Redesigning a Minibinder Against a Sharonstreetvirus Phage Protein

An arginine projects from a helix of the target, a phage protein from Sharonstreetvirus, offering both a positive tip for salt bridges and a hydrocarbon stem for packing. It belongs to the site covered by an 83-residue helical minibinder. All structures here are predictions, and every binding outcome is inferred from them rather than measured.

Target sequence: MPKLTRIYVKVTADEVMGIHTDNSGMQFSLGVVMAQVFEMEIGETPFLLAVHLATNGHKYVVTDVRSGCQWPDHIQQAHFHDEQGRKLGLVAAAKQYVDDYLTRAARNQAGPMKVAARIVSWPPIRDALVEAEVIEPDEIYPVIE

Starting binder: MSLEERILLFAYFQFGPESNLEIMLKSYKEEFGGSKEEVLKDASSDVAGFISSKDSEEEDYEDLFEEVKDFLKNSEEFRKLFS

The two are predicted to dock like this:
Amino acid sequence: MPKLTRIYVKVTADEVMGIHTDNSGMQFSLGVVMAQVFEMEIGETPFLLAVHLATNGHKYVVTDVRSGCQWPDHIQQAHFHDEQGRKLGLVAAAKQYVDDYLTRAARNQAGPMKVAARIVSWPPIRDALVEAEVIEPDEIYPVIE
Amino acid sequence: MSLEERILLFAYFQFGPESNLEIMLKSYKEEFGGSKEEVLKDASSDVAGFISSKDSEEEDYEDLFEEVKDFLKNSEEFRKLFS
Repeated sequence: MPKLTRIYVKVTADEVMGIHTDNSGMQFSLGVVMAQVFEMEIGETPFLLAVHLATNGHKYVVTDVRSGCQWPDHIQQAHFHDEQGRKLGLVAAAKQYVDDYLTRAARNQAGPMKVAARIVSWPPIRDALVEAEVIEPDEIYPVIE
Repeated sequence: MSLEERILLFAYFQFGPESNLEIMLKSYKEEFGGSKEEVLKDASSDVAGFISSKDSEEEDYEDLFEEVKDFLKNSEEFRKLFS
């Protein structure tokens, strides 16, 4: 059984789920997903990423754990197979998706570094988790067991 | 939500709350480089993928991609970027 971690994600603001505002001024509500968490270096920056079903239940997506922001596209059926046609697990498919996205960015020599910089610029979700009493102010998030 | 609002929601989450179509399209040109057609394809693909992962009903991705592409292609922001 793969290890699943509860990850919070930024979704469109909704009065029912509560509305949070980060230090950039972005308004959002909290979604929750059960995800497989993995690390990946992009450029020279390590990222903690999560692969999970999107909140609509139809697509597998990659979310940046620190910010709770989803990467743009979804994981395609082709990502679940390697070069030899062997079936891949969800984390391997997610890594292949990220690699493909970065390969597209590499048409510009500085592209992968610019993608990394954009993701780093996404404000953290942590303050909203404290406000929602999901975590204490000094608590580590996520808790990977 | 209208198509334009859905595209702006994508820009909002990816590039920040002060983002707009111009900022988004410039970012695609700067991040990925490439021709006018490559920028259009990349932005449309990402937006359509984002929208299809967020909507409560499953939409035909290929139809959505073409709708987004036509919207962006005909936008003043896209025309200015490559004029």

The arginine is R104, which meets binder F32, D42 and D46. The binder's first helix lies against target M26, P72 and W122, while its third reaches target N56 and Q70. Each mutant is made from, and compared with, the parent sequence, meaning the best design so far.

The first mutant combines L9→D and F32→Y. Binder L9, in helix 1, grazes target T12, and F32, in helix 2, rests on target Y101, R104 and A105. Predicted binding is greatly reduced, and no reliable bound arrangement emerges. Both substitutions add polar groups that may be costly to bury, but their effects cannot be separated.

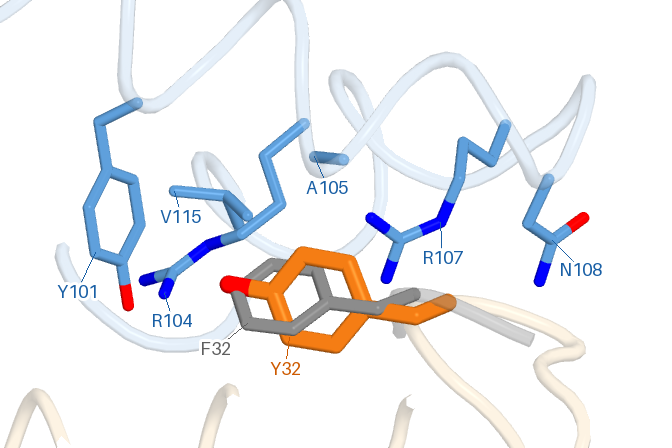
F32→Y overlaid on the parent's pose near target Y101, R104 and A105, with the old side chain gray, the new one orange and target residues blue. Throughout, dashed lines are the polar contacts of just the one model drawn; the text follows the consensus of the predictions, so the two can differ.

F50→W changes a helix 3 residue whose backbone hydrogen-bonds to that of target P72. Computed binding goes up, and this mutant becomes the parent sequence. W50 now lies against target T12, as does binder L9, and the backbone of binder F13 bonds to target W122. The larger ring probably fills space that phenylalanine leaves open.

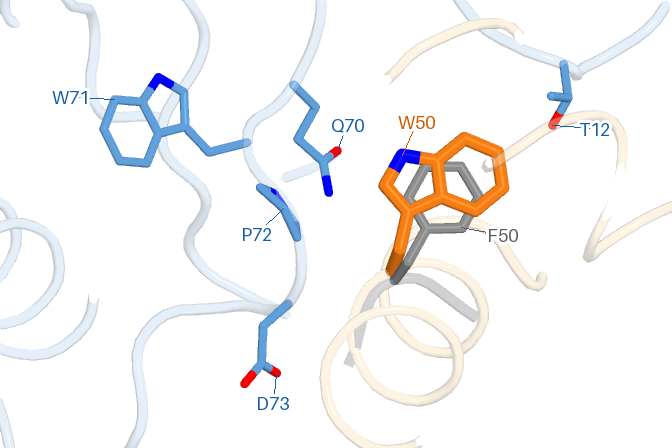
F50→W beside target T12, W71 and P72.

P17→D alters a loop proline resting on target S24, while D46→E lengthens a helix 3 acid that touches target P72, pairs with R104 and sits near the like-charged D73. The mutant ranks lower. E46 keeps the salt bridge and engages target Y101, but D17 finds no lasting partner, and binder D42 stops packing against target R104. Either a looser loop or a crowded arginine could be responsible.

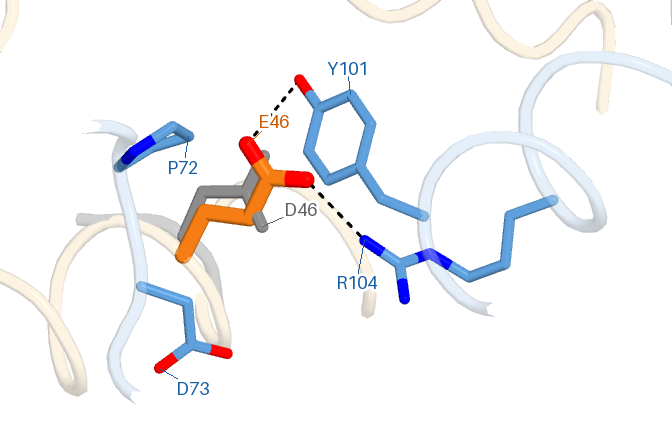
D46→E among target P72, D73, Y101 and R104.

In helix 3, S45→Q replaces a serine that scarcely reaches target D73. Predicted affinity rises, and Q45 is carried forward. The glutamine hydrogen-bonds to D73, presumably thanks to its longer reach. Binder F32 also gains a backbone bond to target N108, and binder G33 and E38 engage target R107, so the benefit may be spread across the interface.

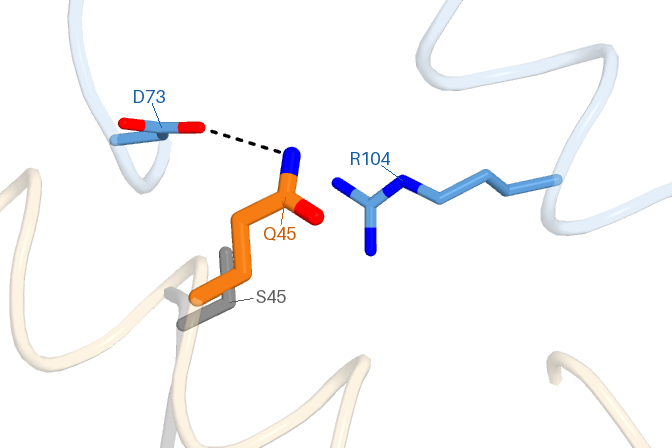
S45→Q with target D73 and R104.

P17→G removes the loop ring that lies against target S24. Computed binding goes down. Glycine only brushes S24, and binder residues 30 to 32 lose backbone bonds to target K114 and N108. Proline restricts a backbone whereas glycine frees it, so a stiff loop may help to position helix 2.

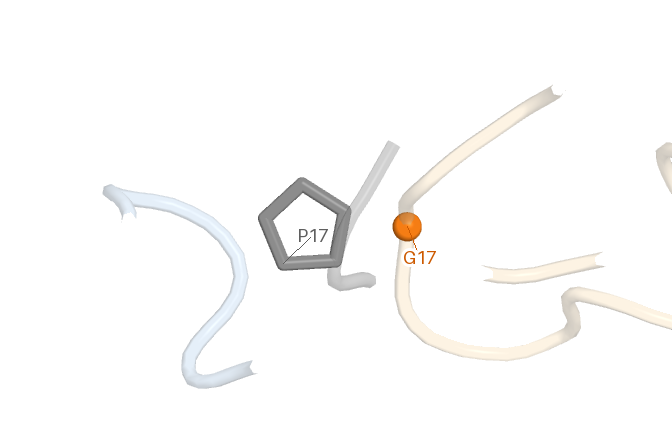
P17→G, with the old binder overlaid on the new pose and no target residue near enough to draw.

The next mutant pairs Q14→F with G33→E. Binder Q14, in helix 1, hydrogen-bonds to target Q70, R118 and W122 and touches P72, while the loop residue G33 bonds through its backbone to target R107. Predicted affinity falls sharply, and the complex cannot be modelled with confidence. Phenylalanine lacks the amide's bonding groups, and glutamate may strain a turn suited to glycine; either could account for the loss.

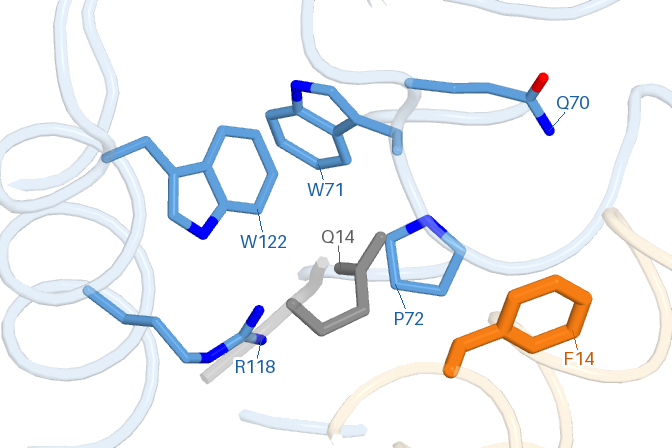
Q14→F overlaid on the parent's pose near target Q70, P72, R118 and W122.

L9→Y places an aromatic ring where the binder's leucine meets target T12. Predicted binding is essentially unchanged, so the parent sequence keeps leucine. Tyrosine retains T12, spreads onto target M26 and Q27, and bonds to the backbones of A13 and Q27. These contacts do not explain the lack of gain.

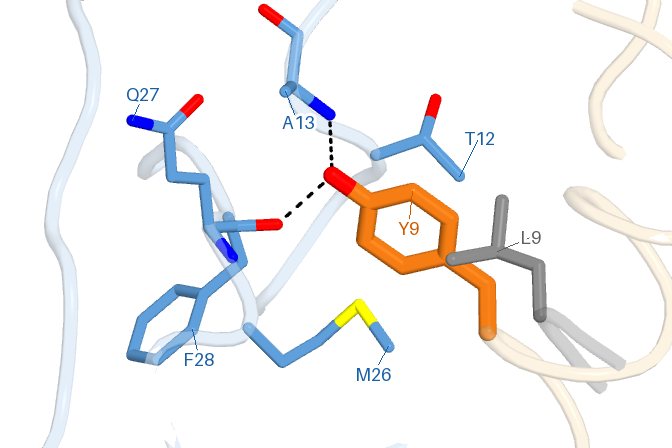
L9→Y against target T12, A13, M26 and Q27.

P17→G appears again, now with D42→S. The proline touches target S24, and D42, in helix 3, forms salt bridges with target R104 and R107. This mutant is predicted to bind far worse. G17 has no stable contact, and S42 hardly reaches R104. Since P17→G alone costs less, losing the negative charge between the arginines probably adds to the damage.

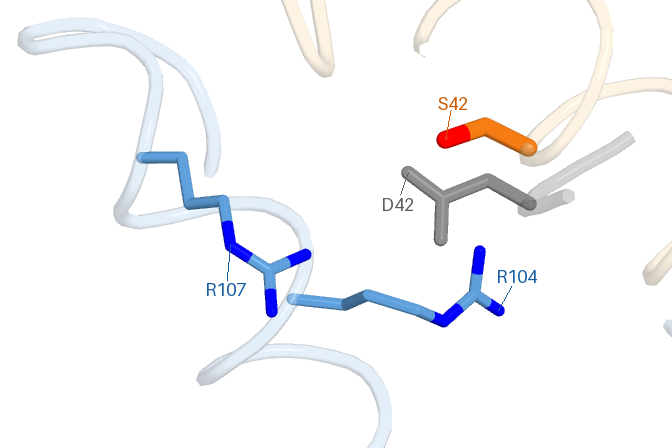
D42→S facing target R104 and R107.

F32→L exchanges the binder ring that rests on target Y101, R104 and A105 for a branched side chain. Computed binding drops steeply. Leucine still touches R104 and A105 but loses Y101 and the backbone bond to target N108. Hydrophobicity alone appears insufficient here, and the patch probably needs the reach and flat face of the ring.

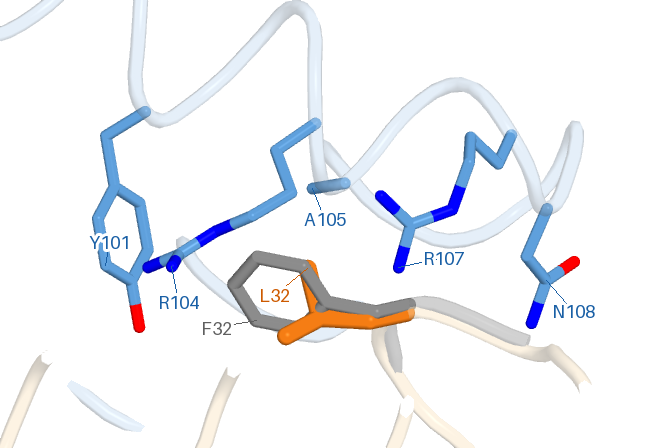
F32→L beside target Y101, R104, A105 and N108.

F13→M and S53→T are made together. F13, in helix 1, contacts target T12, M26 and F28; S53, in helix 3, touches target K59 and hydrogen-bonds to N56 and Q70. Predicted binding is improved, and both substitutions enter the parent sequence. M13 settles against target K10, while T53 keeps the serine's contacts and adds target V61 and H74. Threonine's extra methyl group and methionine's flexibility may each improve the fit, but neither is tested alone.

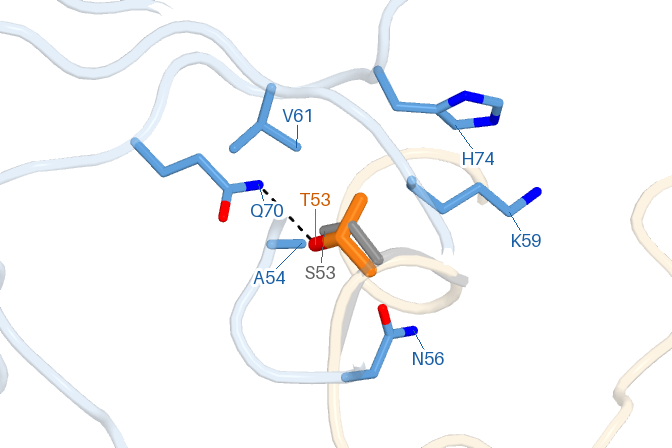
S53→T among target N56, K59, V61, Q70 and H74.

S52→G trims the neighbouring helix 3 residue, whose backbone bonds to target N56. The mutant ranks lower. That bond survives, so the contacts offer no clear explanation, although glycine may make the end of the helix less stable.

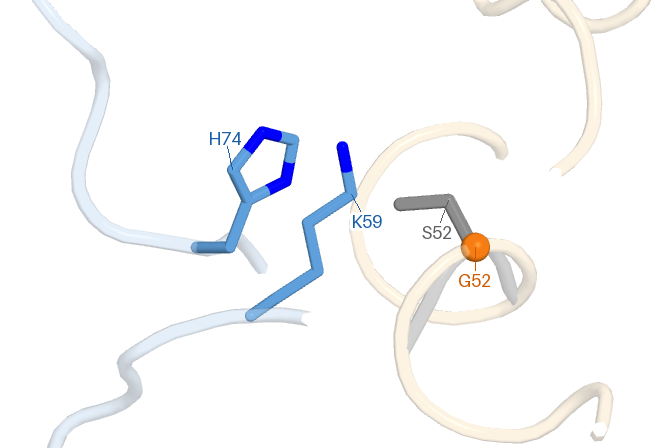
S52→G near target K59 and H74.

E5→Q changes a helix 1 residue with no persistent target contact, and Y28→E a helix 2 residue that brushes target Y101. Predicted affinity falls. Neither new side chain holds onto the target, and binder E30, E31 and G33 lose backbone bonds to target K114, N108 and R107. The tyrosine may brace helix 2, though a contribution from Q5 cannot be excluded.

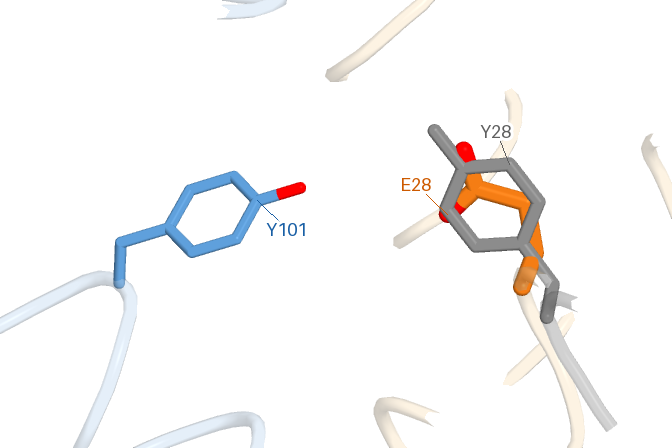
Y28→E near target Y101.

K54→N and D55→S lie in the loop after helix 3. Binder K54 forms a salt bridge with target E15 and a hydrogen bond with Q70, whereas D55 only skims target D14. Predicted binding is reduced. N54 bonds to target T12 and Q70, and S55 makes only glancing contacts. The new hydrogen bonds may not compensate for the lost charge pair.

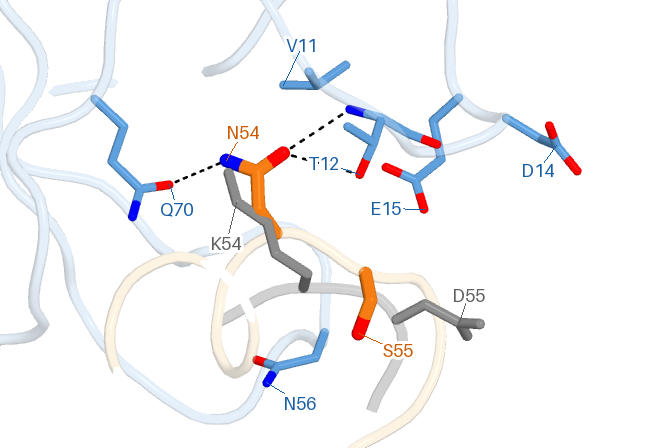
K54→N and D55→S with target T12, D14, E15, N56 and Q70.

D70→E lengthens an acid in helix 4 that has no regular contact with the target. Computed binding stays about level, and the substitution is not kept. E70 is equally unengaged, as expected of a conservative change outside the interface.

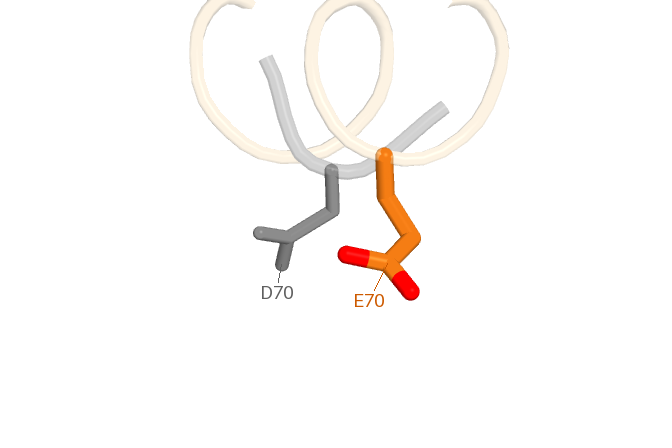
D70→E, with no target residue close enough to show.

E31→Q and D42→A each remove a negative charge. E31, in helix 2, pairs with target R118, touches K114 and bonds through its backbone to N108; D42 pairs with target R104 and R107. The mutant is predicted to bind worse. Q31 hydrogen-bonds to R118 and lies against target K114 and V115, but A42 only grazes R104. Weaker attraction to this basic surface is the likely cause, with each substitution's share unknown.

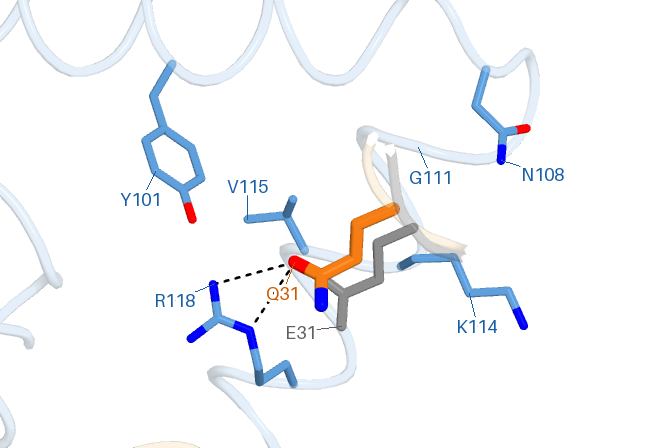
E31→Q beside target N108, K114, V115 and R118.

K54→N is now made alone, replacing the lysine that engages target E15 and Q70. Computed binding goes down. N54 merely rests on target T12, and binder E31 and G33 lose their backbone bonds to the target. The decline therefore does not require D55→S, which supports a role for the salt bridge to E15.

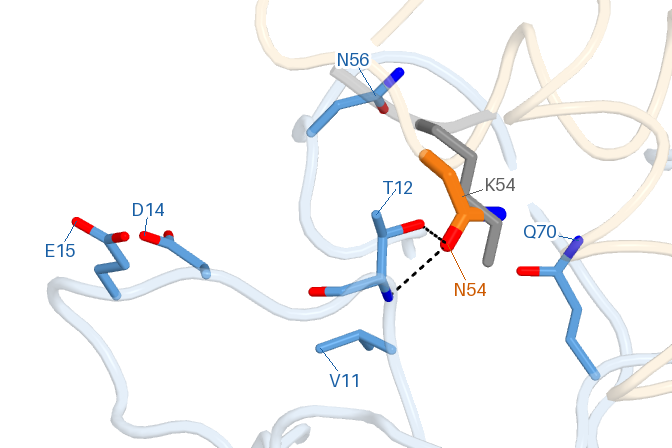
K54→N near target T12, E15 and Q70.

The best design overall carries F13→M, S45→Q, F50→W and S53→T. It ranks far higher than the start in predicted binding, and its interface is modelled with confidence.

Final binder: MSLEERILLFAYMQFGPESNLEIMLKSYKEEFGGSKEEVLKDASQDVAGWISTKDSEEEDYEDLFEEVKDFLKNSEEFRKLFS

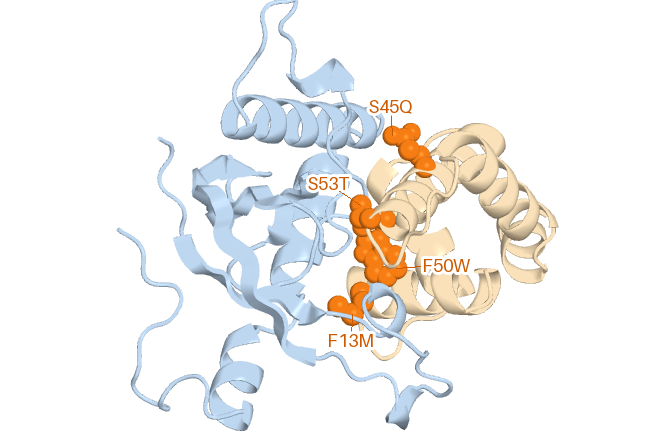
The whole final complex, with the target pale blue, the binder pale orange and side chains that differ from the start as orange spheres.

The predictions favor a binder that presents phenylalanine at position 32 to target Y101, R104 and A105 and surrounds it with acids: E31 for target R118, and E38, D42 and D46 for target R104 and R107. Where the target turns acidic at E15, they favor lysine at binder position 54. Tryptophan suits position 50, which lies against target P72 in the final model. Glutamine is preferred at 45, although its bond to target D73 is not among the final contacts. Binder M13 and T53 are favored as a pair, and Q14 maintains hydrogen bonds to target Q70 and W122.

The predictions disfavor leucine at binder position 32, asparagine at 54, glycine at 17 or 52, and probably any loss of charge at 42. Aspartate at 9, phenylalanine at 14, tyrosine at 32 and glutamate at 28 or 33 are suspect, though each is seen only alongside another substitution. Extra contacts, as tyrosine at 9 shows, do not by themselves raise predicted affinity.